Designing a nanobody against a helix-turn-helix protein

The target is a bacterial helix-turn-helix domain-containing protein.

Target sequence: MPTSILTTDDLYDFKLELLRELKKLLQDKAPTAIKKYLKSAEVMEMLQISPGTLQNLRINGTLPYTKIGGIILYEYEEILRILQENKVAS

Starting nanobody: QVQLVESGGGLVQAGDSLRLSCAASGRTLGILSMGWFRQAPGKERERVASIVRSNGRIDYADSVKGRFTISRDNAKRTLYLQMNTLKPEDTAVYYCAAFHLRKGYYWGQGTQVTVSS

A model of the two together, with the target as the first chain:
Amino acid sequence: MPTSILTTDDLYDFKLELLRELKKLLQDKAPTAIKKYLKSAEVMEMLQISPGTLQNLRINGTLPYTKIGGIILYEYEEILRILQENKVAS
Amino acid sequence: QVQLVESGGGLVQAGDSLRLSCAASGRTLGILSMGWFRQAPGKERERVASIVRSNGRIDYADSVKGRFTISRDNAKRTLYLQMNTLKPEDTAVYYCAAFHLRKGYYWGQGTQVTVSS
Repeated sequence: MPTSILTTDDLYDFKLELLRELKKLLQDKAPTAIKKYLKSAEVMEMLQISPGTLQNLRINGTLPYTKIGGIILYEYEEILRILQENKVAS
Repeated sequence: QVQLVESGGGLVQAGDSLRLSCAASGRTLGILSMGWFRQAPGKERERVASIVRSNGRIDYADSVKGRFTISRDNAKRTLYLQMNTLKPEDTAVYYCAAFHLRKGYYWGQGTQVTVSS
């Protein structure tokens, strides 16, 4: 008798299992490091700098950036790297 | 305030090499990167090469990639530019630069490089 009755409990259980597997799959398929990106306004606020200073950071190669659809994005970890002091004494 | 003094410029033939030096003195706190710029007569000053102070990341202008090498000696507080396979279009005044996040650029006085054909 191949009768299976789907109860509301079965549906909730399936939903919870599906959400767990999707969460696991997304975490397993996500980049190993989740990169946090900032827009120009966020970078200016974080560093307390002017738009002109931010432009100089881009042009002189100090701060790498990615341009997507007219939007300039900056990787948070790269900002932290350029602020770290050189540990080698001069 | 950092002070920058360039040396090593001169007149050379196409195909020759030159090594520029930039001695840095004074306070370097807040300097994020250093580099070399050049300005040919009648043209705007352009970036040639840069090095990020904290991690050593290097960037070159496309026109000099493979021919020029930027380097530094932190113990001597000196920045170098090794220029190989020089071309007449490399003729310019070369400036050492240091970029401070709050104060902007500090510049050296420049050193002339002239490449004859």

All structures and outcomes here are computed rather than measured, with each substitution's effect inferred from the predicted interface.

What does R57P do in the nanobody's CDR2 loop, with residues numbered sequentially along each chain? The starting design has no reliable placement on the target, so Arg57 has no contacts to assign. Computed binding goes down. The proline variant also lacks a dependable pose, and the starting design remains the reference, the best design so far.

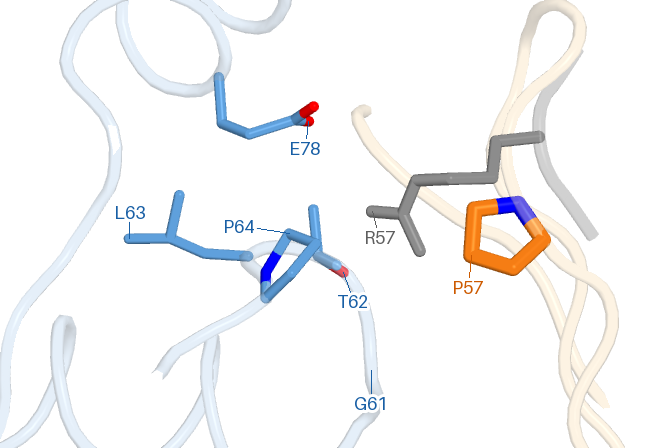
R57P near target residues Gly61 to Pro64 and Glu78, with the old side chain in gray, the new in orange and the target in blue. The close-ups each come from a single predicted structure, whose polar contacts are dashed; the description keeps to bonds found in a majority of the models.

How does S54V+R102F fare, replacing two polar binder residues whose partners are unknown? It lowers computed binding. The placement is still uncertain, so contacts cannot say why.

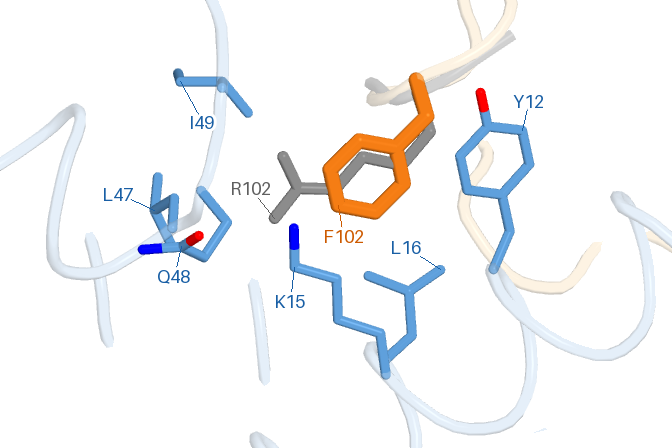
R102F in an overlay with target Tyr12, Lys15, Leu16 and Leu47 to Ile49.

What about L32M+L101F, which changes leucines in CDR1 and CDR3 that have no established contacts? Computed binding drops again, and there is no trustworthy pose to interpret.

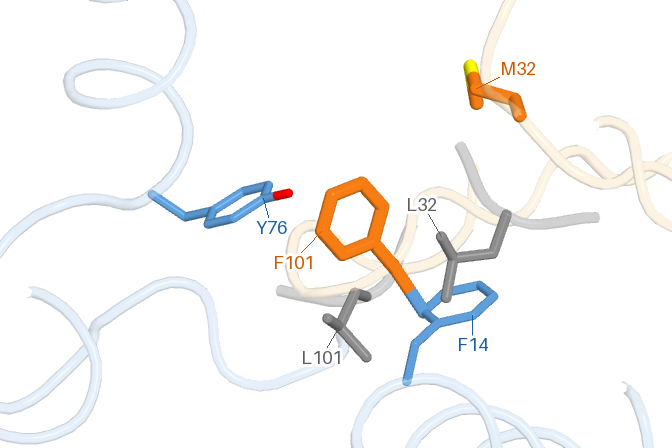
L32M+L101F in an overlay with target Phe14 and Tyr76.

What happens when S33T adds a methyl group to the binder's Ser33, another residue with no known partner? Computed binding goes up sharply, and this becomes the reference. The nanobody now takes a defined position, with Thr33 hydrogen bonding to target Thr62. Serine also has a hydroxyl, so threonine's branch may help by holding that group in a useful orientation.

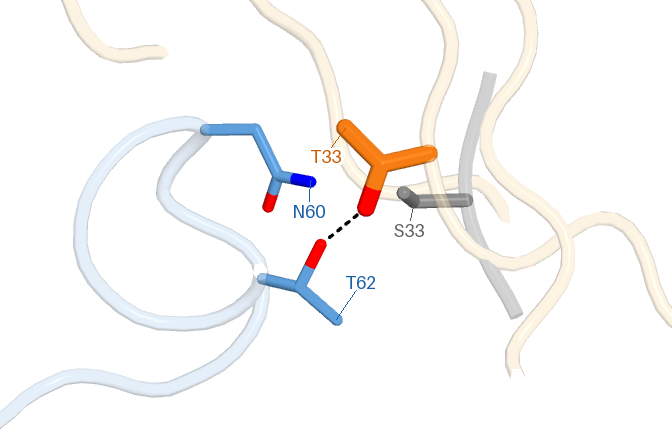
S33T beside target Asn60 and Thr62.

What follows from T33S+K103R, given that the binder's Thr33 bonds to target Thr62 while its Lys103 has no lasting contact? Computed binding falls steeply, and the pose becomes uncertain. The return to serine is the likely cause in light of the previous round, though Arg103 may contribute.

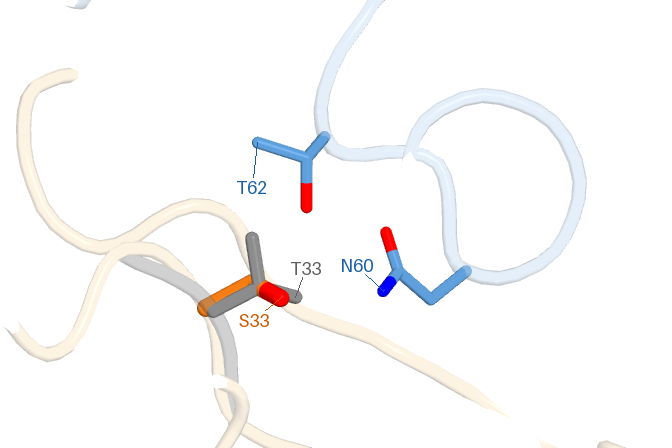
T33S in an overlay with target Asn60 and Thr62.

What is the effect of Y105F, where the binder's Tyr105 rests against target Asn56 and hydrogen bonds to Asn60? Computed binding goes down. Phe105 touches both asparagines but cannot make the hydrogen bond, suggesting that this polar patch favors a ring with a hydroxyl.

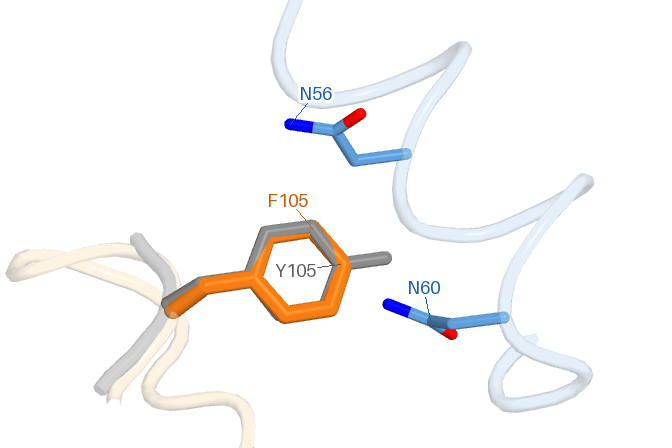
Y105F beside target Asn56 and Asn60.

How does the reference respond to R57N? Its Arg57 hydrogen bonds to the backbone of target Thr62, lies against Pro64 and forms a salt bridge with Glu78, while sitting near the like charge of Arg81. Computed binding declines, and the variant cannot be placed reliably. Short, neutral asparagine probably lacks the reach and charge for those interactions.

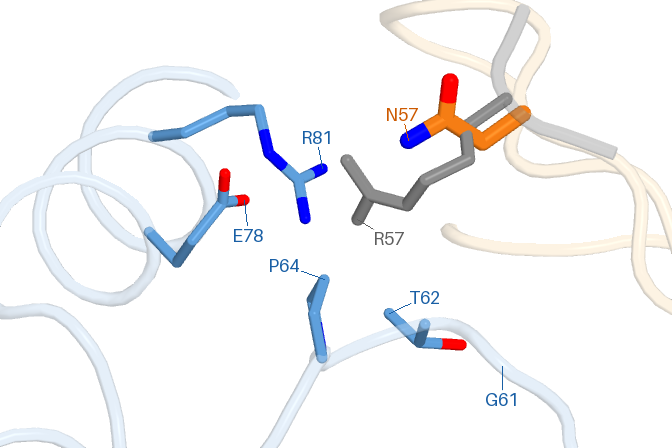
R57N with target Gly61, Thr62, Pro64, Glu78 and Arg81.

What does L29W+Y105S bring? The binder's Leu29 touches target Ala89, and its Tyr105 engages target Asn56 and Asn60. The result is a large drop in computed binding, with no dependable pose. Losing the tyrosine ring, adding a bulky tryptophan or both could be responsible.

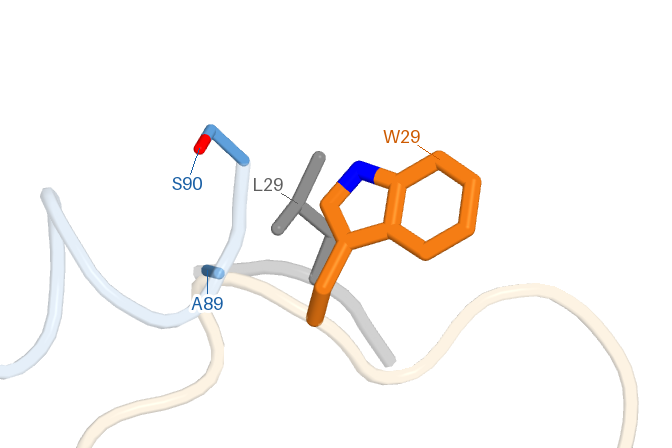
L29W in an overlay with target Ala89 and Ser90.

Where does L32M+F99Y lead? The binder's Leu32 sits against target Thr62 and Glu85, and its Phe99 against target Asn56, Leu57 and Asn60. Computed binding goes up, and both substitutions join the reference. Met32 and Tyr99 keep the same partners, while binder Phe37 and Tyr105 gain packing against target Asn60. A closer fit around that asparagine may explain the gain, but neither substitution can be credited alone.

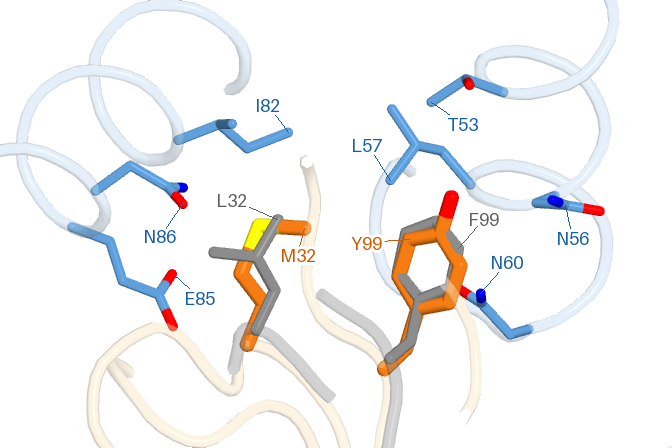
L32M+F99Y with target Thr53, Asn56, Leu57, Asn60, Ile82, Glu85 and Asn86.

And L29P+D59N, where the binder's Leu29 meets target Ala89 and its Asp59 just grazes target Gly61? Computed binding rises, so the pair is carried forward. Pro29 has no persistent contact, Asn59 only brushes target Asn60 and Gly61, and binder Phe37 and Arg47 lose their packing against Asn60. These contacts do not explain the gain.

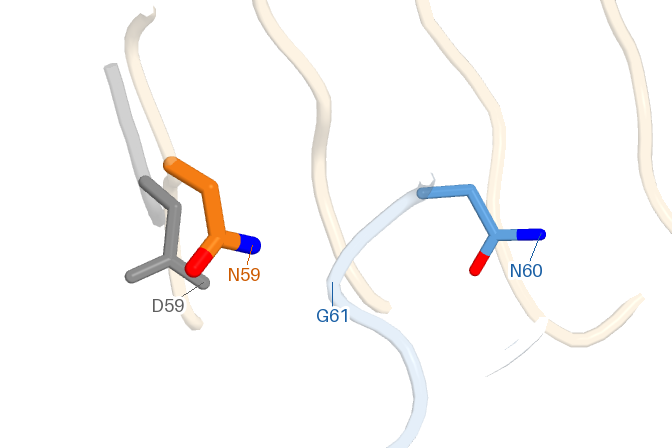
D59N beside target Asn60 and Gly61.

What if T33L replaces the binder threonine that hydrogen bonds to target Thr62? Computed binding goes down a long way. Leu33 presses against target Asn60 and Thr62 without the bond, and binder Tyr99 loses its packing against Asn60. Nonpolar bulk seems a poor exchange for the hydroxyl.

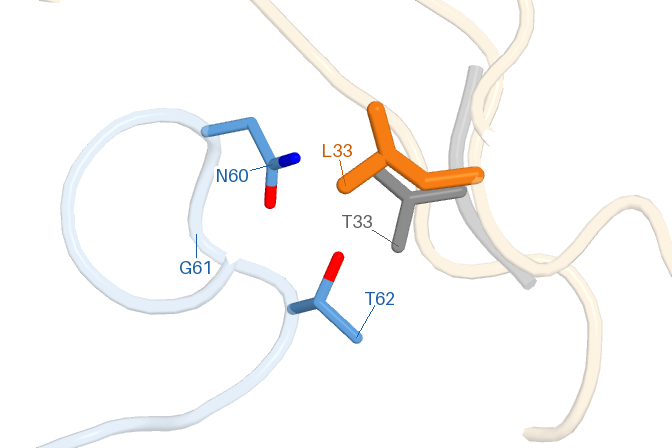
T33L beside target Asn60, Gly61 and Thr62.

How does T33I compare, keeping threonine's branched shape but not the hydroxyl that bonds to target Thr62? Computed binding plunges, and no reliable pose emerges. Taken with serine and leucine, this suggests that the position needs both a hydroxyl and a compact branch.

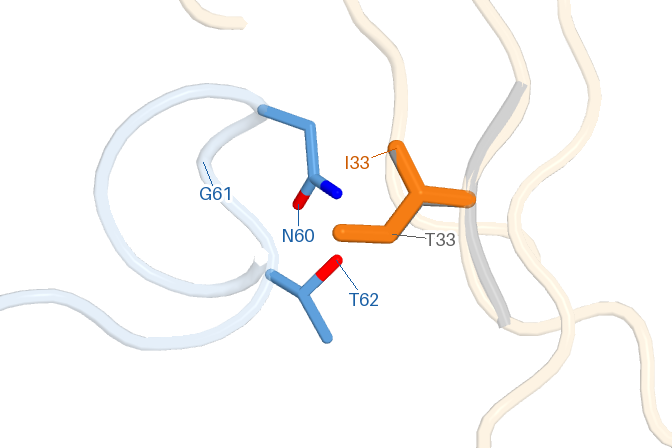
T33I in an overlay with target Asn60, Gly61 and Thr62.

What comes of N55L, at a binder asparagine that only skims target Arg81? Computed binding is essentially unchanged, and the reference stays. Leu55 packs against that arginine, but binder Ser54 and Leu101 lose packing against target Glu85 and Ile49, respectively. The gain and losses may cancel.

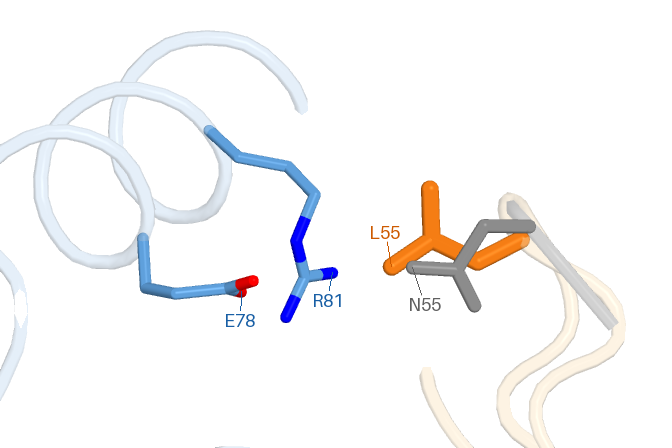
N55L in an overlay with target Glu78 and Arg81.

How does S54E+R102N play out? The binder's Ser54 hydrogen bonds to target Arg81 and Glu85, and its Arg102 to the backbone of target Leu47 and Gln48. Computed binding falls. Glu54 still touches Glu85 but makes neither bond, and Asn102 has no steady partner. The salt bridge from binder Arg57 to target Glu78 also goes, as does binder Leu101's packing against target Ile49. Repulsion between glutamates and the shorter reach at position 102 are both plausible causes.

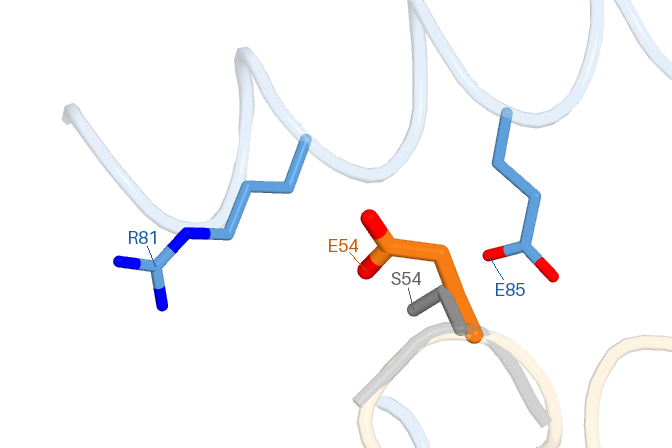
S54E beside target Arg81 and Glu85.

What about M32T+R102Y, with the binder's Met32 resting on target Thr62 and its Arg102 bonding to the backbone of target Leu47 and Gln48? Computed binding goes down sharply. Thr32 makes only glancing contact with target Thr62, Glu85 and Asn86, while Tyr102 keeps just the Leu47 bond. Looser packing and the lost bond may both matter.

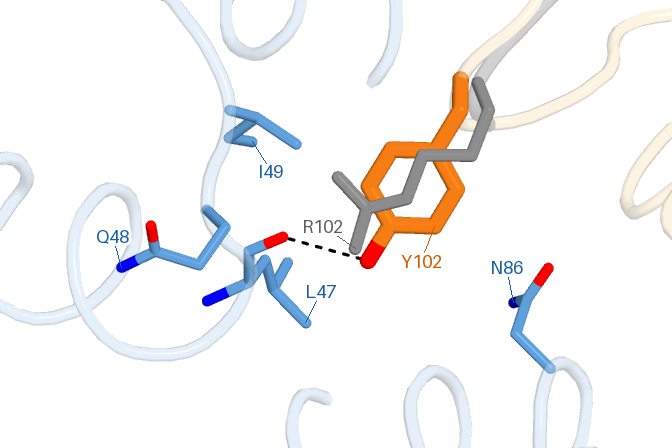
R102Y with target Leu47, Gln48, Ile49 and Asn86.

What does Y99R do to the binder's ring lying across target Asn56, Leu57 and Asn60? It brings a steep fall in computed binding and leaves the pose uncertain. Both phenylalanine and tyrosine fit here, so the surface probably suits an aromatic ring better than a flexible, charged chain.

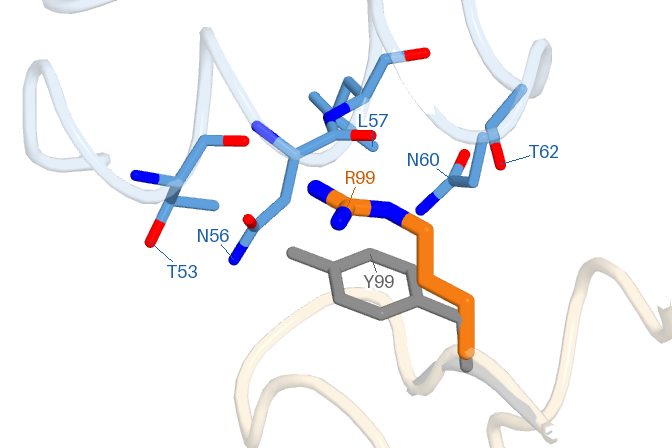
Y99R in an overlay with target Thr53, Asn56, Leu57, Asn60 and Thr62.

The best design overall carries L29P+L32M+S33T+D59N+F99Y. Its interface is confidently predicted, and its computed binding is far above that of the starting nanobody.

Final sequence: QVQLVESGGGLVQAGDSLRLSCAASGRTPGIMTMGWFRQAPGKERERVASIVRSNGRINYADSVKGRFTISRDNAKRTLYLQMNTLKPEDTAVYYCAAYHLRKGYYWGQGTQVTVSS

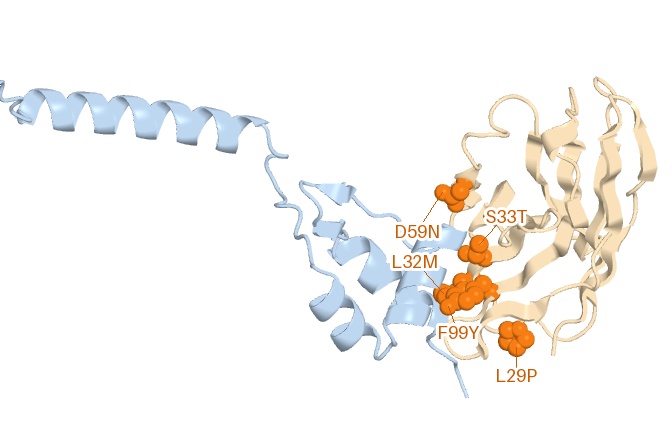
The whole final complex, with the target in pale blue, the binder in pale orange and the side chains that differ from the start as orange spheres.

The predictions favor a binder that grips the target around Asn60 and Thr62, where a helix gives way to a loop. The clearest preference is threonine at binder position 33, hydrogen bonding to target Thr62. Nearby, the predictions favor an aromatic ring at binder position 99 and tyrosine at 105 over target Asn56 and Asn60. The binder's Met32 adds packing against target Thr62, and its Ser50 bonds to the backbone of target Asn60.

Around that center, the modelled interface uses long arginines: binder Arg57 reaches target Glu78 and the backbone of Gly61 and Thr62, while binder Arg102 reaches the backbone of target Leu47 and Gln48. The binder's small, polar Ser54 bridges target Arg81 and Glu85, and its nonpolar Leu101 meets target Ile49, Leu57 and Asn86. Preferences at binder positions 32, 54, 101 and 102 are less certain because they change only in paired substitutions, and position 50 is untested.

The predictions argue against serine, leucine or isoleucine at binder position 33, arginine at 99, removing the hydroxyl at 105, and replacing Arg57 with proline or asparagine.